Q: The site on the electron transporter SenC from Chloroflexota mixes small nonpolar residues on helices with acidic and basic side chains and neighbouring loops. How can a binder cover the greasy surface while satisfying the charges? The starting point is a 63-residue helical minibinder.

Target, possibly one domain of the protein: MLRKALLAGALLLAGCRSHTFAGTEFPGAPPAAEIVLTAHTGETFRLSDSKDKLTLLFFGYTNCPDICPATLGVATQMLERLGNDAGRVQFLFVTSDPERDTPAVLAQYVARFHPNVIGLTGTADALKAVEGAYGGMSEVEAHNNGDTSAAYEVGHTSRVYLIDARGVLRLAYLAGVSAGDLLADIQYLLSA

Starting binder: SEWEEEFFKIFERYREDNKKIEEEYEKSGGGSPEAYEKKLEQLKEADKKFERDLKEQEKKRRQ

Folding the sequences together gives this model.
Amino acid sequence: MLRKALLAGALLLAGCRSHTFAGTEFPGAPPAAEIVLTAHTGETFRLSDSKDKLTLLFFGYTNCPDICPATLGVATQMLERLGNDAGRVQFLFVTSDPERDTPAVLAQYVARFHPNVIGLTGTADALKAVEGAYGGMSEVEAHNNGDTSAAYEVGHTSRVYLIDARGVLRLAYLAGVSAGDLLADIQYLLSA
Amino acid sequence: SEWEEEFFKIFERYREDNKKIEEEYEKSGGGSPEAYEKKLEQLKEADKKFERDLKEQEKKRRQ
Repeated sequence: MLRKALLAGALLLAGCRSHTFAGTEFPGAPPAAEIVLTAHTGETFRLSDSKDKLTLLFFGYTNCPDICPATLGVATQMLERLGNDAGRVQFLFVTSDPERDTPAVLAQYVARFHPNVIGLTGTADALKAVEGAYGGMSEVEAHNNGDTSAAYEVGHTSRVYLIDARGVLRLAYLAGVSAGDLLADIQYLLSA
Repeated sequence: SEWEEEFFKIFERYREDNKKIEEEYEKSGGGSPEAYEKKLEQLKEADKKFERDLKEQEKKRRQ
């Protein structure tokens, strides 16, 4: 009895270790801007309906040759490594090219990656509003890191945002984050 | 497109590498700290290889 209690105490202390995020943290834990768009299934998607899920968010388009498929490939492998926990994570691929990226085009595109990747499209005005809301949050994050000019001019195509299960915008990632680094952050947040 | 086809070749190799690493971990009994650390090291190397292959393909496309 006493030896088991000591081992349990040691495990609790080990589980309280701090975590260094690979993503850049948003100061002040802001609420994530609402998203109401059309999913690749034709259904209406509402971010506020995604309670109890971690959400990754990326703005791109299907005719993007480098960063978009690379980002989706990293996300796919992270989701596969999560195994049974993958159902607690979704990845939103929001198009900036709605004329080309219809729900049917997005459906074919995301199917090449992972079932938890959701393609989102909508009217040009709706997409611009969502991208603008997250672009403003990106400017605050860039100022905190001291990198204001490059992030400002390229923001919507170079970042992955992480929204926790409470709807809080927690992290942003630059292009090139690895599946392992992304996974470590997500596993930490899922365990908290 | 030719670039999309090459990307998916690189991506399928990456997925297959990860599958093999997981299978080797499971075959080793899957429970020892040593086996788990080996898996993590192999996954890290697979991630680095994927990044290198994508960068090399990007360089060829720009030429």

A: Comparing each variant with the incumbent, the best design so far, offers clues. Every structure here is modelled, and every binding outcome is a prediction drawn from such a model rather than a measurement.

Q: Binder Phe50, on helix 2, lies against target Gly73. What does Phe50→Gly do?

A: It ranks far worse, and the calculation cannot place the binder reliably. Target glycine has no side chain, so the ring probably fills space that is otherwise left empty.

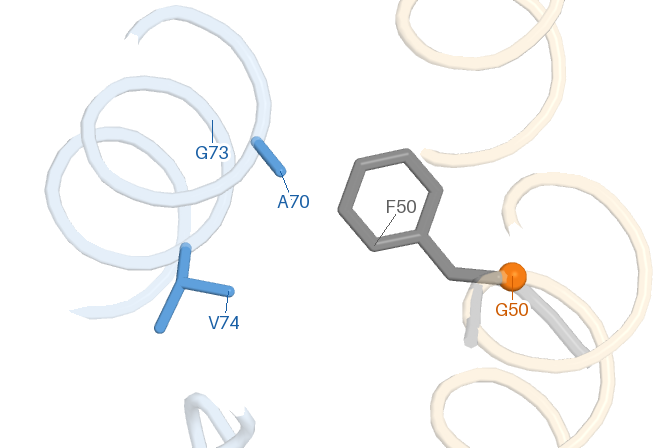
Phe50→Gly laid onto the earlier design's pose, with the old side chain gray, the new residue orange and target Ala70, Gly73 and Val74 blue. Dashes in these pictures mark polar contacts in a single prediction; the text goes by what most predictions agree on, which may be fewer bonds.

Q: On helix 1, binder Phe11 contacts target Gly73, Thr76 and Phe113. What about Phe11→Thr?

A: Predicted binding is greatly reduced, again without a trustworthy binding arrangement. Small, polar threonine presumably cannot replace the broad nonpolar face of the ring.

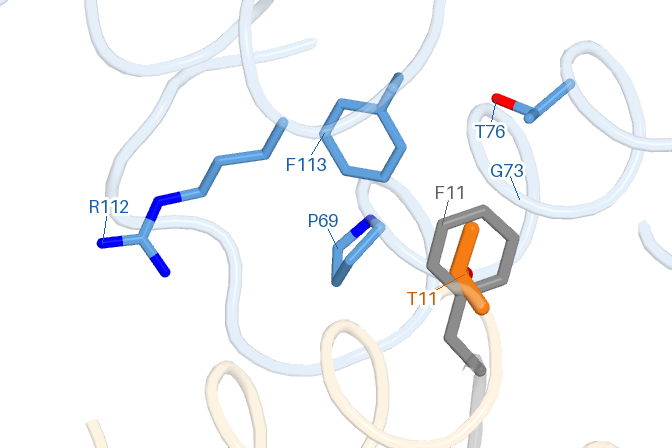
Phe11→Thr, with target Pro69, Gly73, Thr76, Arg112 and Phe113.

Q: Binder Arg61, on helix 2, touches target Pro65 and forms a salt bridge with Asp66. How does Arg61→Lys fare?

A: It ranks worse. Lysine keeps the charge but holds no lasting contact, suggesting that arginine's reach and forked tip matter here.

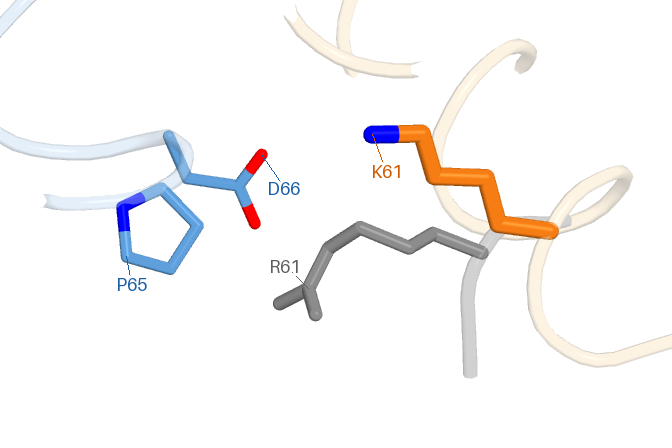
Arg61→Lys, with target Pro65 and Asp66.

Q: Binder Glu4, early in helix 1, only grazes target Thr62. What happens with Glu4→Gln?

A: Predicted binding is improved, and this variant becomes the incumbent. Gln4 hydrogen-bonds to the backbone of target Thr62, plausibly because an amide can donate a hydrogen bond where a carboxylate cannot.

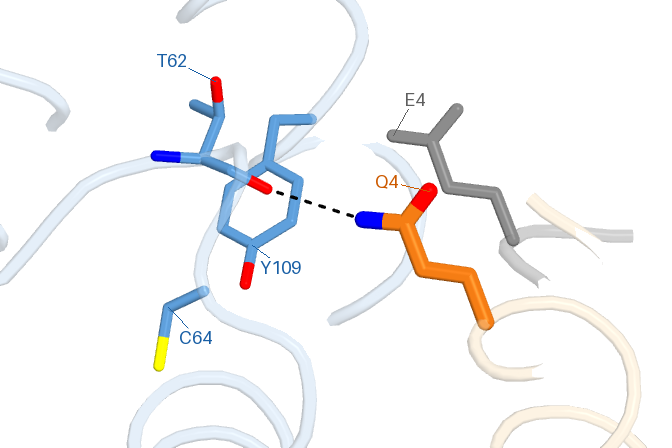
Glu4→Gln, with target Thr62, Cys64 and Tyr109.

Q: And Phe11→Ile, replacing the binder ring that meets target Gly73, Thr76 and Phe113?

A: The calculation strongly disfavors it. Ile11 reaches Gly73 and Phe113 but not Thr76, and the binder shifts. Its Gln4 gains contacts with target Cys64 and Pro65, and its Phe7 trades target Phe113 for Asp66. Binder Arg15 loses its salt bridge to target Glu80, and binder Asn18 its hydrogen bond to target Gln77. Being nonpolar seems insufficient without the ring's shape.

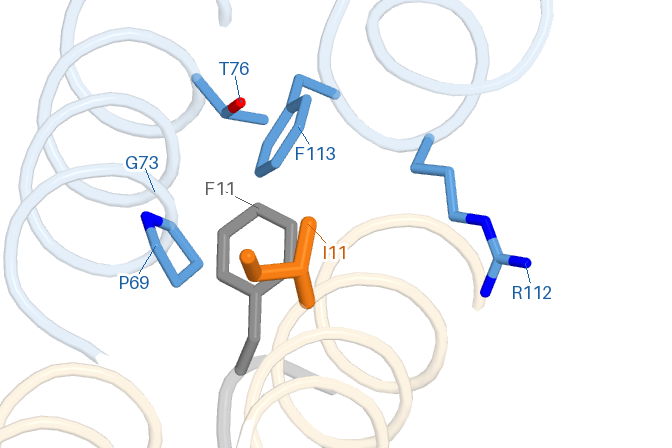
Phe11→Ile, with target Pro69, Gly73, Thr76, Arg112 and Phe113.

Q: Binder Glu58, on helix 2, sits near target Asp66, also negative. What does Glu58→Arg give?

A: It ranks better and joins Gln4 in the incumbent. Arg58 forms a salt bridge with Asp66, so the likely gain is repulsion turned into attraction.

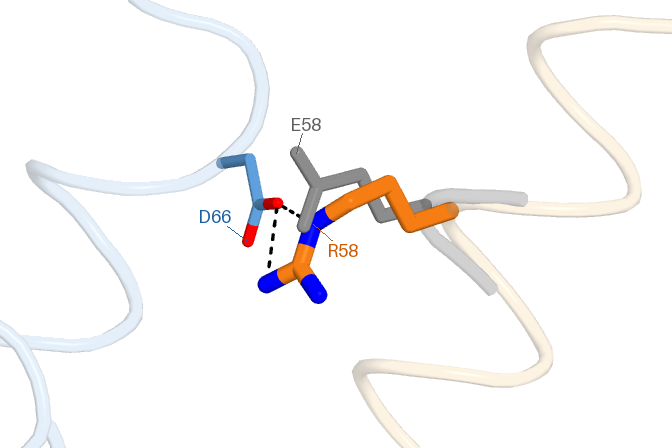
Glu58→Arg, with target Asp66.

Q: In this incumbent, binder Phe50 brushes target Ala70 and Val74. What about Phe50→Tyr?

A: Predicted binding is essentially unchanged, so phenylalanine stays. Tyrosine hydrogen-bonds to the Ala70 backbone, which may only repay the cost of taking its hydroxyl out of water.

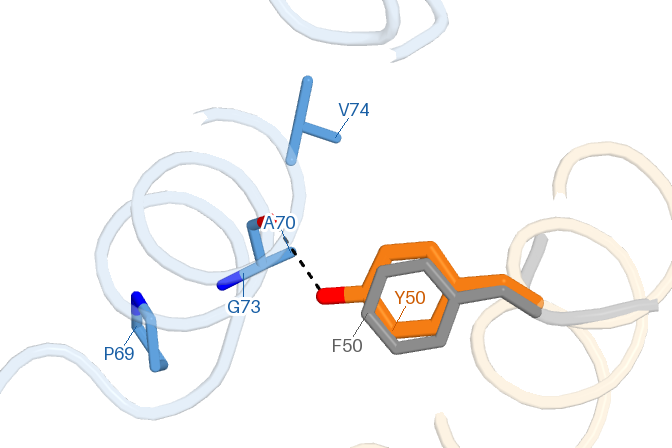
Phe50→Tyr, with target Pro69, Ala70, Gly73 and Val74.

Q: Binder Leu43, on helix 2, rests against target Arg81. How does Leu43→Ile compare?

A: It ranks far worse. Ile43 hardly reaches Arg81, and binder Asp47 loses contact with target Ser178. Isoleucine branches closer to the backbone than leucine, which probably puts its bulk too far from the arginine.

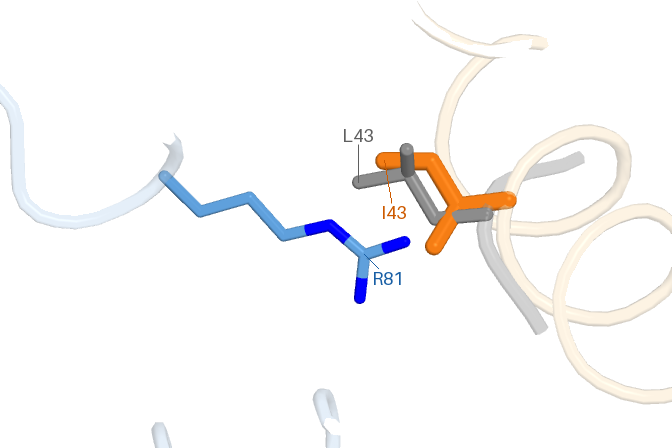
Leu43→Ile, with target Arg81.

Q: Binder Lys9, on helix 1, has no persistent target contact. What does Lys9→Gln change?

A: The ranking is about the same, and the mutation is not kept. Gln9 also finds no partner, consistent with a position outside the interface.

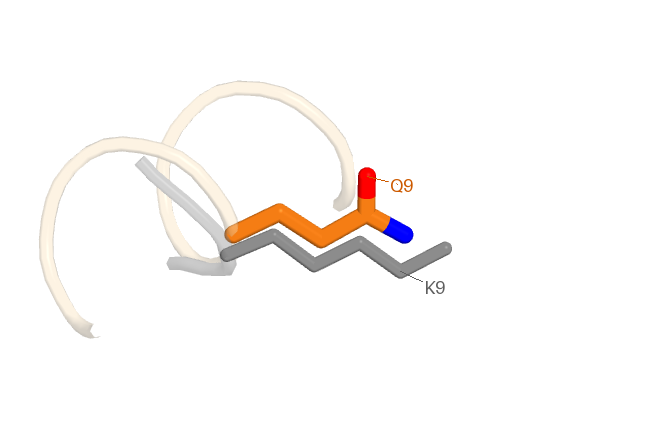
Lys9→Gln, with no target residue near enough to draw.

Q: Binder Asp47, on helix 2, forms a salt bridge with target Arg81, touches Ser178 and hydrogen-bonds to the Gly180 backbone. What about Asp47→Gln?

A: Predicted binding is sharply reduced. Gln47 touches target Val74 and Ser178 and hydrogen-bonds to the backbone of Val177 and Ala179, while binder Phe50 settles against target Ala70 and Gly73. However, the salt bridge and the Gly180 bond disappear, binder Asn18 and Leu43 lose their hold on target Arg81, and binder Phe7 leaves target Ala70. The aspartate's charge likely positions Arg81 for its other partners.

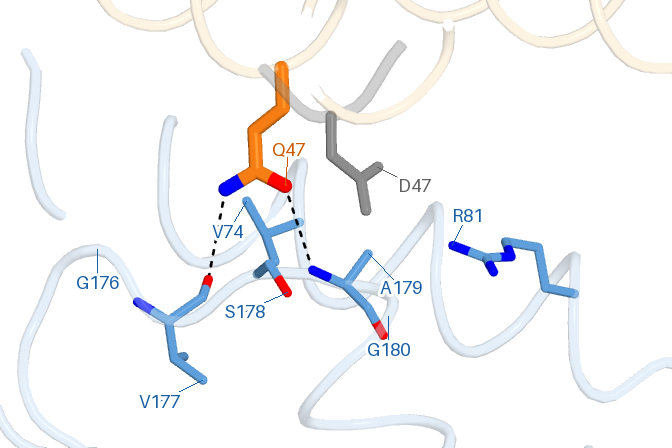
Asp47→Gln, with target Val74, Arg81 and Gly176 through Gly180.

Q: Returning to binder Leu43 and its contact with target Arg81, how does Leu43→Tyr do?

A: It ranks about level with the incumbent, which keeps leucine. Tyr43 still lies against Arg81, so preserving that contact seems to matter more than resembling leucine.

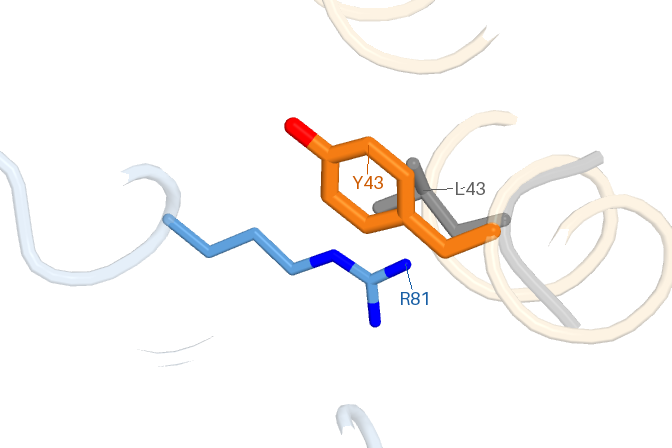
Leu43→Tyr, with target Arg81.

Q: Binder Arg15, on helix 1, has a salt bridge to target Glu80. What follows from Arg15→Lys?

A: Predicted binding is roughly unchanged, and arginine remains. Lys15 gives up the bridge and only skims target Gln77, while binder Tyr14 gains a hydrogen bond to target Arg81. That bond may compensate, or the bridge may contribute little.

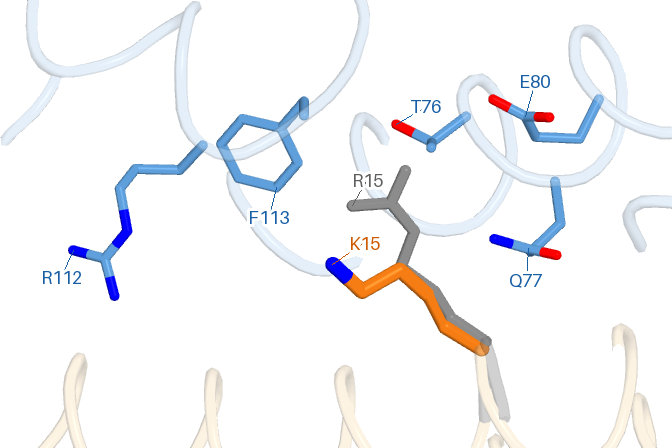
Arg15→Lys, with target Thr76, Gln77, Glu80, Arg112 and Phe113.

Q: Binder Tyr14, on helix 1, leans on target Gln77. What about Tyr14→Ala?

A: The calculation favors it, so the incumbent now carries Ala14 with Gln4 and Arg58. Alanine scarcely meets Gln77, and binder Asn18 stops pressing against that residue, though their hydrogen bond remains. These contacts do not explain the gain; alanine's preference for helices is one possibility.

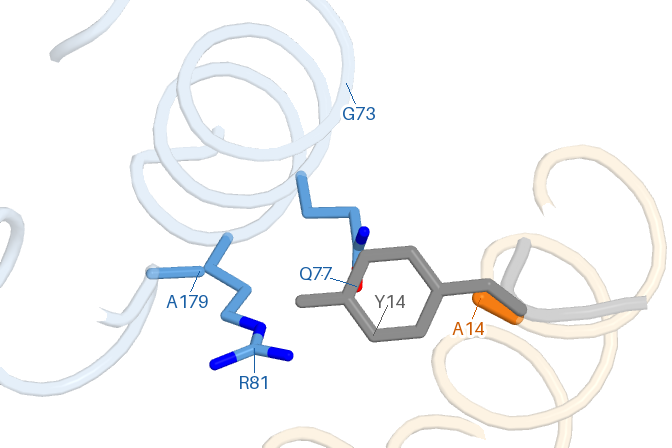
Tyr14→Ala, with target Gly73, Gln77, Arg81 and Ala179.

Q: Binder Phe50 now sits against target Gly73. How does Phe50→Leu fare?

A: It ranks far worse. Leu50 makes only glancing contact with target Val74 and Gln77. Binder Phe7 and Phe11 lose target Phe113, and binder Leu54 loses target Ala70, although binder Gln4 and Arg61 gain contacts with target Cys64 and Pro65, respectively. With glycine also disfavored and tyrosine tolerated, the position appears to need a flat ring.

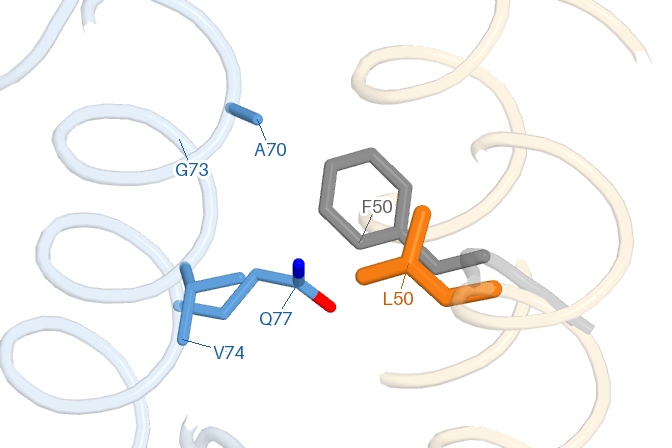
Phe50→Leu, with target Ala70, Gly73, Val74 and Gln77.

Q: Binder Ile21, on helix 1, does not consistently touch the target. What does Ile21→Ala do?

A: The calculation shows no clear preference, and isoleucine stays. Ala21 is likewise unengaged, so the interface probably feels little difference.

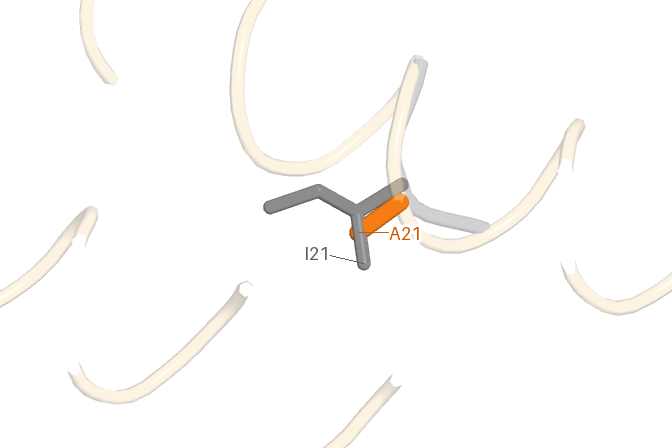
Ile21→Ala, with no target residue near enough to draw.

Q: What about Phe11→Ala, where the binder meets target Gly73, Thr76 and Phe113?

A: Predicted binding is greatly reduced. Ala11 keeps no stable contact, although binder Arg15 now lies against target Thr76 and Glu80. Like threonine and isoleucine, alanine seems unable to span this patch.

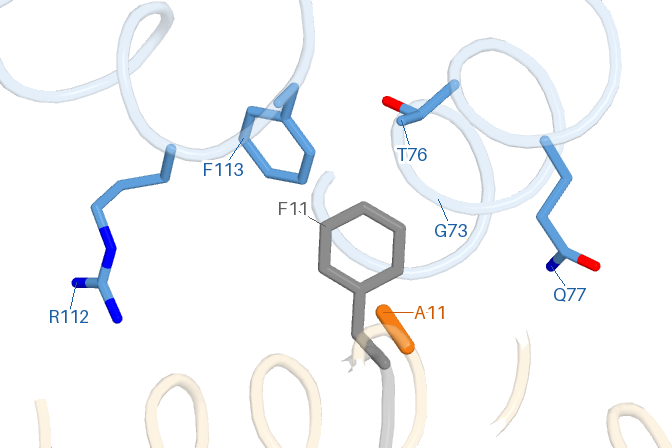
Phe11→Ala, with target Gly73, Thr76, Gln77, Arg112 and Phe113.

Q: Which design ranks best overall?

A: The one carrying Glu4→Gln, Tyr14→Ala and Glu58→Arg. It ranks far better than the start, and its interface is predicted with confidence.

Final binder: SEWQEEFFKIFERAREDNKKIEEEYEKSGGGSPEAYEKKLEQLKEADKKFERDLKEQRKKRRQ

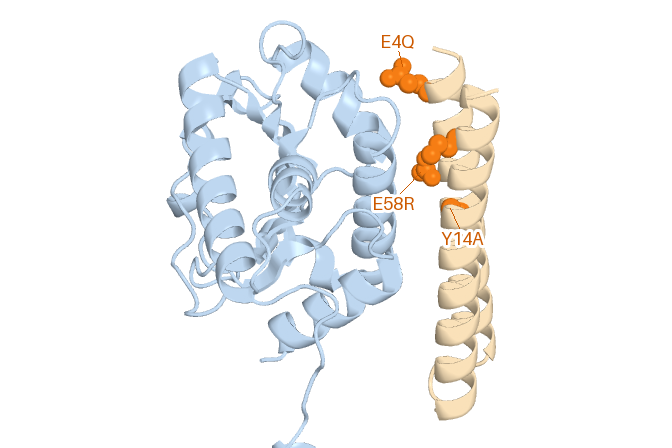
The final complex, with the target pale blue, the binder pale orange and side chains that differ from the start as orange spheres.

Q: So what does this target want from a binder?

A: The predictions favor aromatic rings over the target helix around Gly73: phenylalanine at binder position 11, and phenylalanine or tyrosine at 50. Binder Trp3, Phe7, Phe8 and Leu54 extend that nonpolar cover, though no variant tests them.

Around target Arg81, they favor aspartate at binder position 47 and leucine or tyrosine at 43. Along the target loop, they favor arginines at binder positions 58 and 61 facing Asp66, and glutamine at 4 for the Thr62 backbone. Alanine is preferred to tyrosine at binder position 14, while 9, 15 and 21 tolerate the mutations tried.

The changes to avoid, by these predictions, are smaller nonaromatic residues at binder positions 11 and 50, isoleucine at 43, neutral glutamine at 47, lysine at 61 and a negative charge at 58 beside target Asp66.